The target is DNA polymerase-3 subunit alpha (Gram-positive type) from Bacteroidota.

Target sequence: MICFIDFETSGIDVFKDYPIEFGAVLVDDKLNIIKEFHSFINPDRKRKISSAALKIHGLKKDDLVRMPNSKQVITSFFNEMGHDFKLAGWNISFDVVFLRKLAHQNSMMREYNKINYRHLDIQSISYLYNKMNKNLIDNNSLDNMCKIFNLNRKDKHNALDDAKLTFEIYKKIISTI

Starting minibinder sequence: GFLLTLEEVSALIDYFEDRADALFVRAERAKGAGRLSPAGARRVQAELNEYYDILEPLVSLFHAIEDDEERRRQ

Here is the predicted structure of the unmutated complex.
Amino acid sequence: MICFIDFETSGIDVFKDYPIEFGAVLVDDKLNIIKEFHSFINPDRKRKISSAALKIHGLKKDDLVRMPNSKQVITSFFNEMGHDFKLAGWNISFDVVFLRKLAHQNSMMREYNKINYRHLDIQSISYLYNKMNKNLIDNNSLDNMCKIFNLNRKDKHNALDDAKLTFEIYKKIISTI
Amino acid sequence: GFLLTLEEVSALIDYFEDRADALFVRAERAKGAGRLSPAGARRVQAELNEYYDILEPLVSLFHAIEDDEERRRQ
């Protein structure tokens, strides 16, 4: 089985930035979606969040206290999805660092270490696919692969949407083999 | 002034957060093992909401004290 993951984060610095949204799609050996996971992550209740930030995330003030924290999110993830899979994603090394941080910070490394240590990077697979098919692409982005495969990426997309698109790109590429 | 210090409010937030987290983890383990009924799940959520009801004013107080301390430093 393969679990496609995506994180939305406060930034690209893995040492100082934190995850704010997590999406995952568990796929069987026949490429059927068998489970989905989606959650926002409250990074710290002591952290002040502006009214503008609440609107950007689509949150009301009363929802803020009830938004799941990192411990609740990683606990729910392993309970619902298990660990009998290989991780996949768009630039998967980025998302793996944030998943490992969540697990480590919340004493869930026993569960994390049961995941297959080999990962699938769909960005790298797409790079090879484009080279083999001589596609003219300035960059090898998720958006550009969606255009190549006629996959609709919403203007307003979340981490689960992007995890699903990464799976659809993988599925499109694998169908040409 | 405030009835509680920033450190005291912070400790209360941590205390209730830790208890809510422990309850959540126990409930998730019970659900995964098939030992959590729909009625049991509703009771767990009600208890979690009681913790959140306690946490909301503590978080508001924490930020109010923080803001006052910043103003006094200017």

Every structure and outcome below is a computed prediction, and none has been tested by experiment.

Step 1, V59->Y in the binder's second helix, is likely a setback for predicted binding. The model cannot place the binder reliably on the target with either valine or tyrosine here, so there are no contacts to explain the difference. The starting design remains the parent, meaning the best design so far, on which the next edit is made.

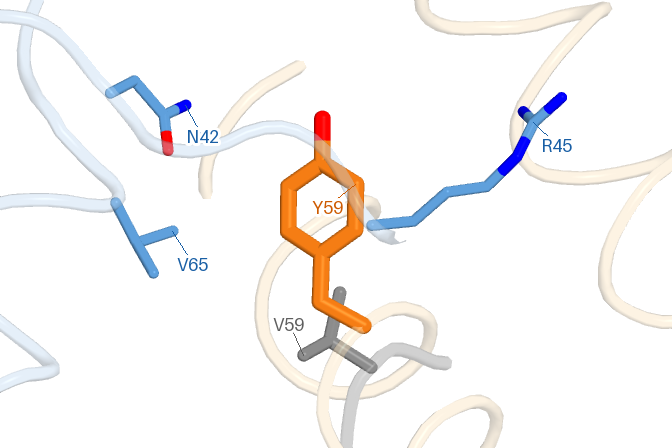
V59->Y near target N42, R45 and V65, with the old side chain in gray, the new one in orange and target residues in blue. In every panel, a dashed line is a polar contact in that particular model; some don't hold up in repeat predictions, and the text doesn't count them.

Step 2 is Y52->L, also in helix 2, and predicted binding tentatively improves. The binder now settles into a defined position, with L52 lying against target R66. Arginine has a hydrocarbon stretch below its charged tip, and leucine may fit against that better than a bulky tyrosine ring. The edit is kept.

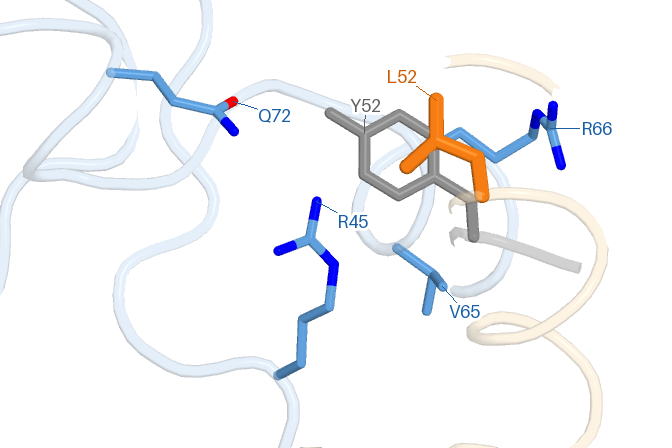
Y52->L with target R45, V65, R66 and Q72.

Carrying E56->D in step 3, the binder has a weaker predicted interaction than the parent. E56, on helix 2, rests against target V65 and forms a salt bridge with target R66, despite the nearby negative charge of target D62. With aspartate, the binder's placement becomes uncertain. Since the charge is the same, glutamate's extra reach probably matters, and E56 stays.

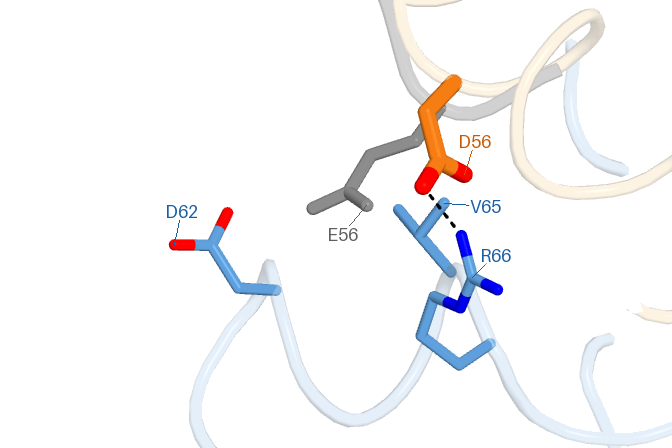
E56->D with target D62, V65 and R66.

Per the model, step 4, E17->I in helix 1, probably impairs recognition of the target severely. E17 lies along target R45, pairs with its charge and hydrogen-bonds to target N69. Isoleucine cannot supply those polar interactions, which may be why no dependable binding mode remains. The edit is dropped.

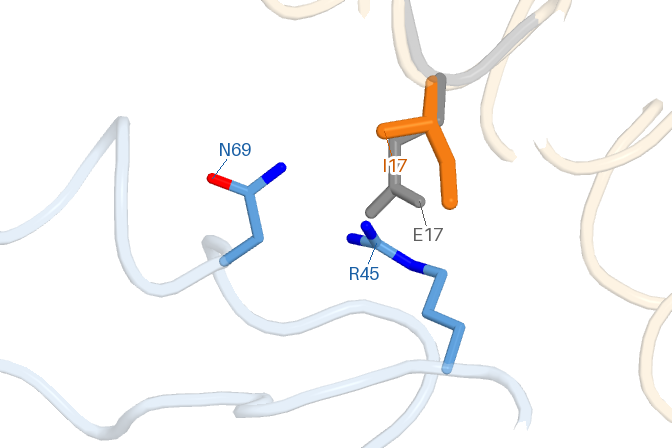
E17->I laid onto the parent's pose, with target R45 and N69.

Step 5, L52->R, is likely a setback in the model. Leucine's contact with target R66 gives way to a poorly defined complex. A positive side chain beside that arginine would plausibly be repelled, and the parent keeps L52.

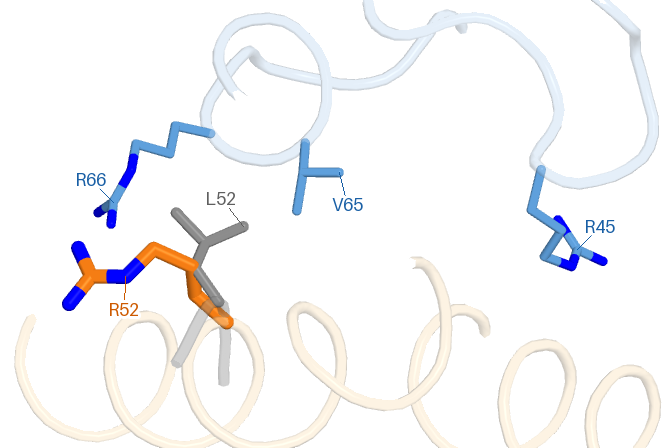
L52->R with target R45, V65 and R66.

After step 6, A20->E in helix 1, predicted binding is tentatively improved. Alanine only grazes target Q72, whereas glutamate hydrogen-bonds to it and forms a salt bridge with target R45. Elsewhere, binder E17 loses its hydrogen bond to target N69, and binder E56 is no longer close to the like charge of target D62. The longer, acidic side chain seems to reach partners that alanine cannot, and this design becomes the parent.

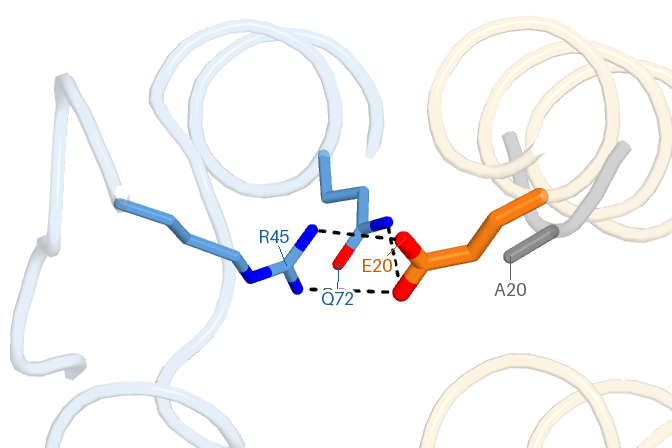
A20->E with target R45 and Q72.

With S10->W in step 7, the modelled interaction is weaker than the parent's. S10, on helix 1, hydrogen-bonds to target K46, while tryptophan simply leans against that lysine. The added surface apparently does not repay the lost polar contact, so serine stays.

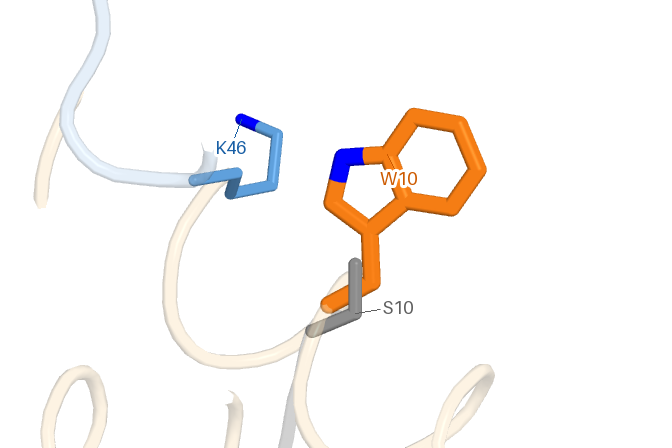
S10->W with target K46.

According to the model, step 8, F24->L in helix 1, probably does major harm to recognition. The phenylalanine ring sits against target Q72, and with leucine the binder has no trustworthy placement. Being hydrophobic is evidently not enough here, and a flat ring may suit the glutamine better. F24 is retained.

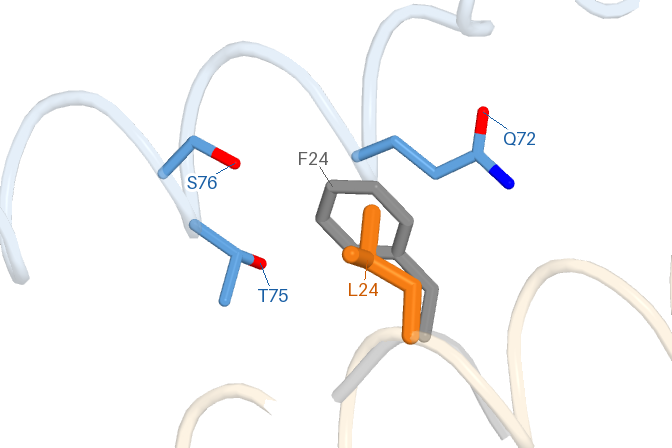
F24->L with target Q72, T75 and S76.

Step 9, H63->D in helix 2, is likely a loss for predicted binding. Histidine hydrogen-bonds to the backbone of target R45 and nestles against target K46 and K48. Aspartate instead forms a salt bridge with target K61, while binder E66 picks up contact with target K48. The new charge pair seems a poor trade for histidine's fit against the loop, and the parent stands.

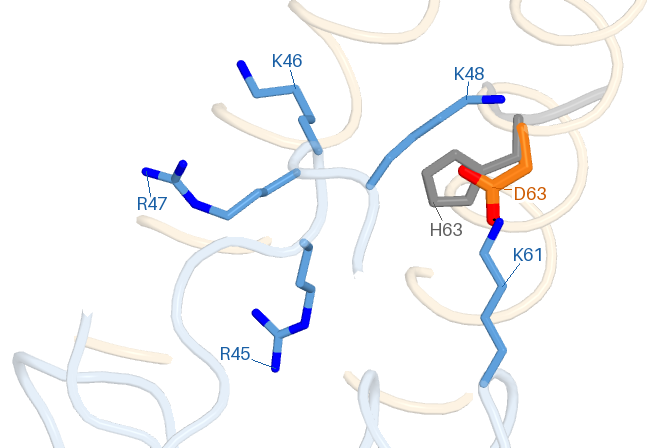
H63->D with target R45, K46, R47, K48 and K61.

Step 10 is K31->H in helix 1, and computed binding is tentatively reduced. Lysine only brushes target N79, and histidine makes no consistent contact, although binder E28 gains a hydrogen bond to target S76. These small shifts do not really explain the result. K31 stays.

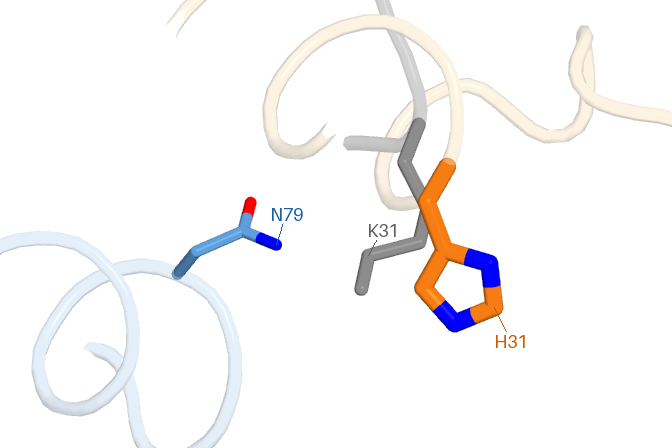
K31->H with target N79.

Carrying E20->H in step 11, the binder is expected to interact more weakly than the parent. Histidine touches target Q72 but lacks glutamate's hydrogen bond to it and the salt bridge with target R45. Binder D21 also loses its hydrogen bond to target Q72. A new contact between binder V25 and target K71 apparently cannot compensate, and the edit is discarded.

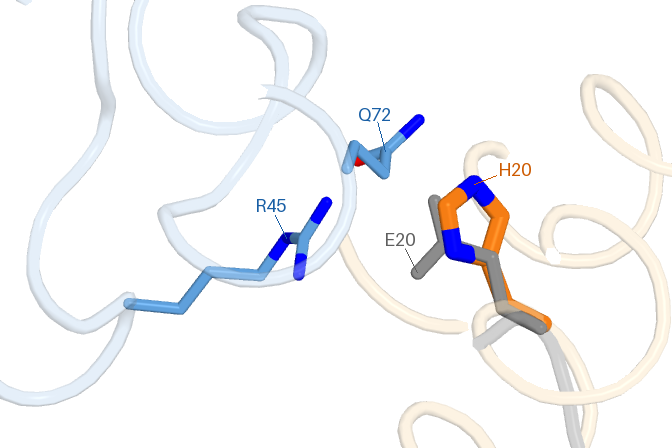
E20->H with target R45 and Q72.

Per the model, step 12, E20->Q, probably impairs recognition. Glutamine has nearly the same shape and keeps the hydrogen bond to target Q72, but the salt bridge with target R45 disappears, as does binder V59's contact with target V65. This close comparison suggests that the negative charge itself is valuable, and E20 remains.

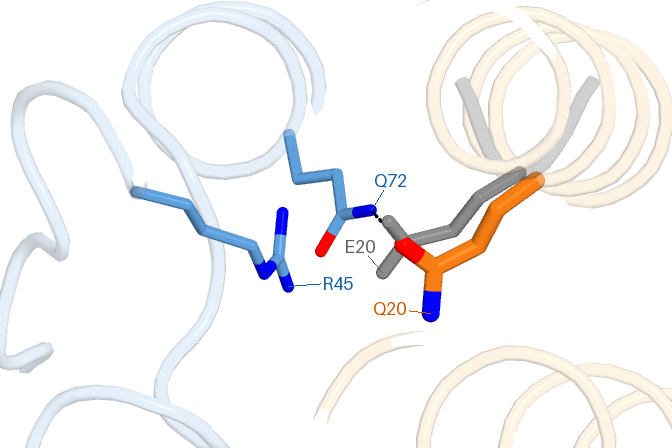
E20->Q with target R45 and Q72.

Step 13, E20->P, is likely a large setback for predicted binding. Glutamate's links to target R45 and Q72 are gone, and the model no longer settles on a complex. Proline also lacks a backbone NH and may distort helix 1, which could explain the extra damage. The parent is unchanged.

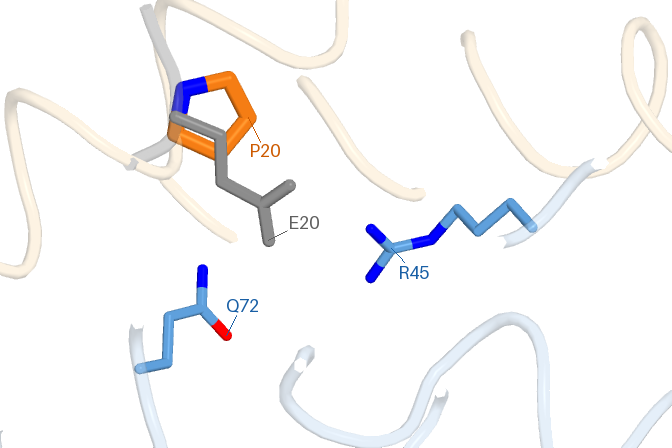
E20->P with target R45 and Q72.

After step 14, P57->A in helix 2, modelled binding is tentatively improved. Neither residue makes lasting contact with the target, so the effect is presumably indirect. Further along the helix, binder H63 switches from resting against target K46 to hydrogen-bonding with its backbone. Removing proline may make the helix more regular and position H63 better. The edit is carried forward.

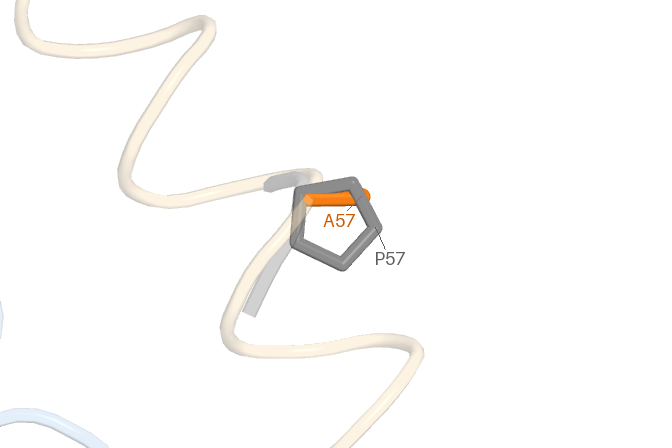
P57->A, with no target residue close enough to be drawn.

With D21->N in step 15, the binder's predicted interaction is stronger than the parent's. At this helix 1 position, both side chains hydrogen-bond to target N69 and Q72 and lie against target K71. The visible gain is that binder V25 now meets target K71 too. A neutral amide may sit more comfortably beside the binder's acidic E17 and E20, though the contacts do not establish that. N21 joins the parent.

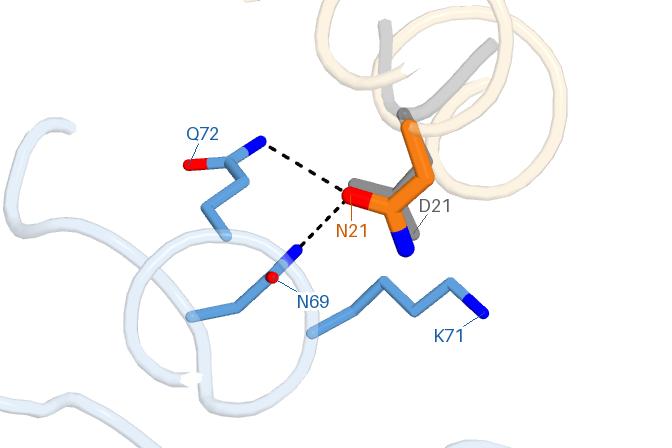
D21->N with target N69, K71 and Q72.

The model suggests that step 16, F24->W, probably impairs recognition. Tryptophan keeps the contact with target Q72, reaches target P68, and hydrogen-bonds to target S76 and the Q72 backbone. Binder E20 and E28 also gain contacts. However, binder E17 loses the hydrogen bond to target N69 that it has in the current parent, binder V25 leaves target K71, and binder H63 loses its bond to the target K46 backbone. The larger ring may improve the local fit at the expense of the wider interface, and F24 stays.

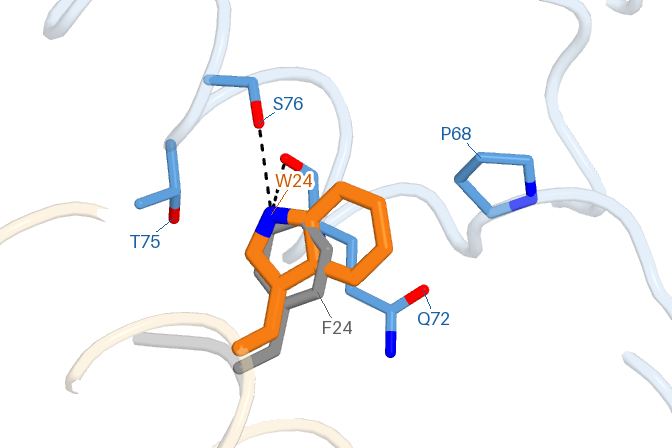
F24->W with target P68, Q72, T75 and S76.

Step 17, L52->Q, is likely a major setback in the model. Glutamine makes only glancing contact with target R66, where leucine sits against it. Binder E17, V25 and V59 lose their contacts with target N69, K71 and V65 respectively, while binder L55, H63 and E66 gain others along the target's R45 to K48 loop. Losing the nonpolar contact seems to let the binder shift, and the edit is rejected.

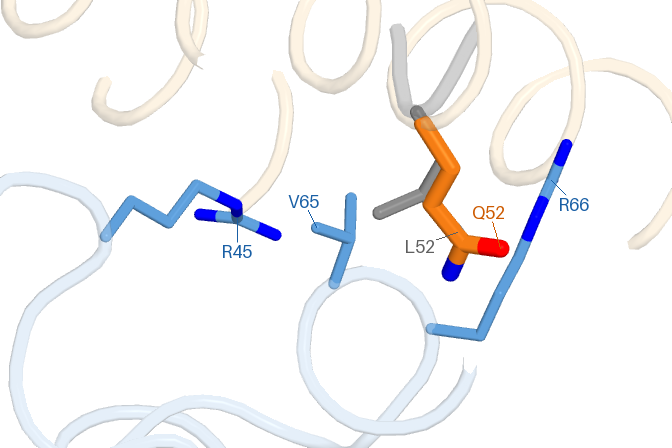
L52->Q with target R45, V65 and R66.

Step 18 is F62->Q in helix 2, and predicted binding appears sharply reduced. Phenylalanine presses against target K46, whereas glutamine only skims target R45 and K46. Neighbouring binder H63 loses its hold on the target K46 backbone and K48, and binder V25 parts from target K71. The ring probably helps seat this end of the helix on the loop, so F62 is kept.

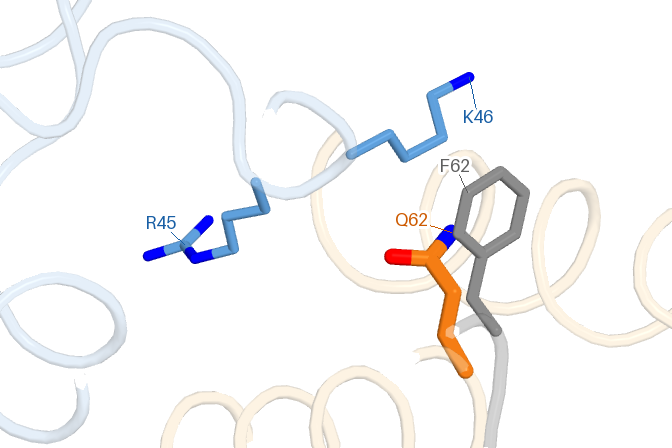
F62->Q with target R45 and K46.

The best design overall is the one from step 15, carrying A20->E/D21->N/Y52->L/P57->A. It is predicted to be a far better binder than the start, with a confidently modelled interface.

Final sequence: GFLLTLEEVSALIDYFEDRENALFVRAERAKGAGRLSPAGARRVQAELNEYLDILEALVSLFHAIEDDEERRRQ

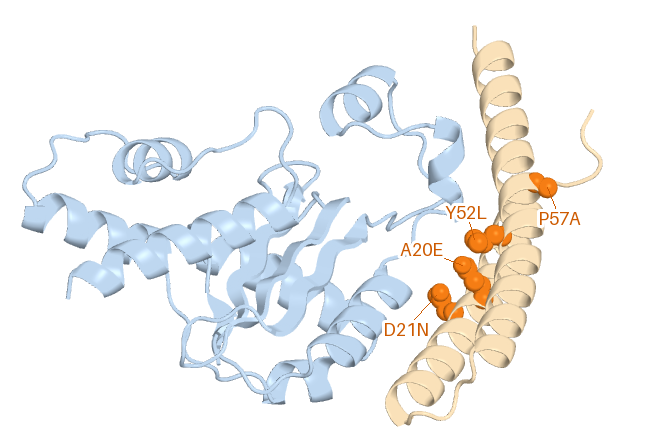
The whole final complex, with the target in pale blue, the binder in pale orange and the side chains that differ from the start as orange spheres.

The predictions favor a binder that meets this target's basic residues with both acidic partners and nonpolar packing. On helix 1, that means glutamates at 17 and 20 for target R45, and S10, I13 and D14 around target K46. A neutral amide at 21 suits target N69 and Q72, with V25 against target K71. Against target Q72, phenylalanine at 24 does better than either leucine or tryptophan.

On helix 2, they favor leucine at 52 against target R66, with D53 and a full-length glutamate at 56 pairing with that arginine. V59 covers target R45 and V65, while F62 and H63 hold the target loop around K46 and D67 pairs with target K48. Alanine is preferred to proline at 57, although it makes no steady contact.

They argue against proline within these helices, polar or charged replacements for L52, glutamine for F62, bulky rings at 10 or 59, and removing the charge at 17 or 20. New contacts are not automatically gains either: aspartate at 63 and tryptophan at 24 both make some, yet give up others and are predicted to bind less well.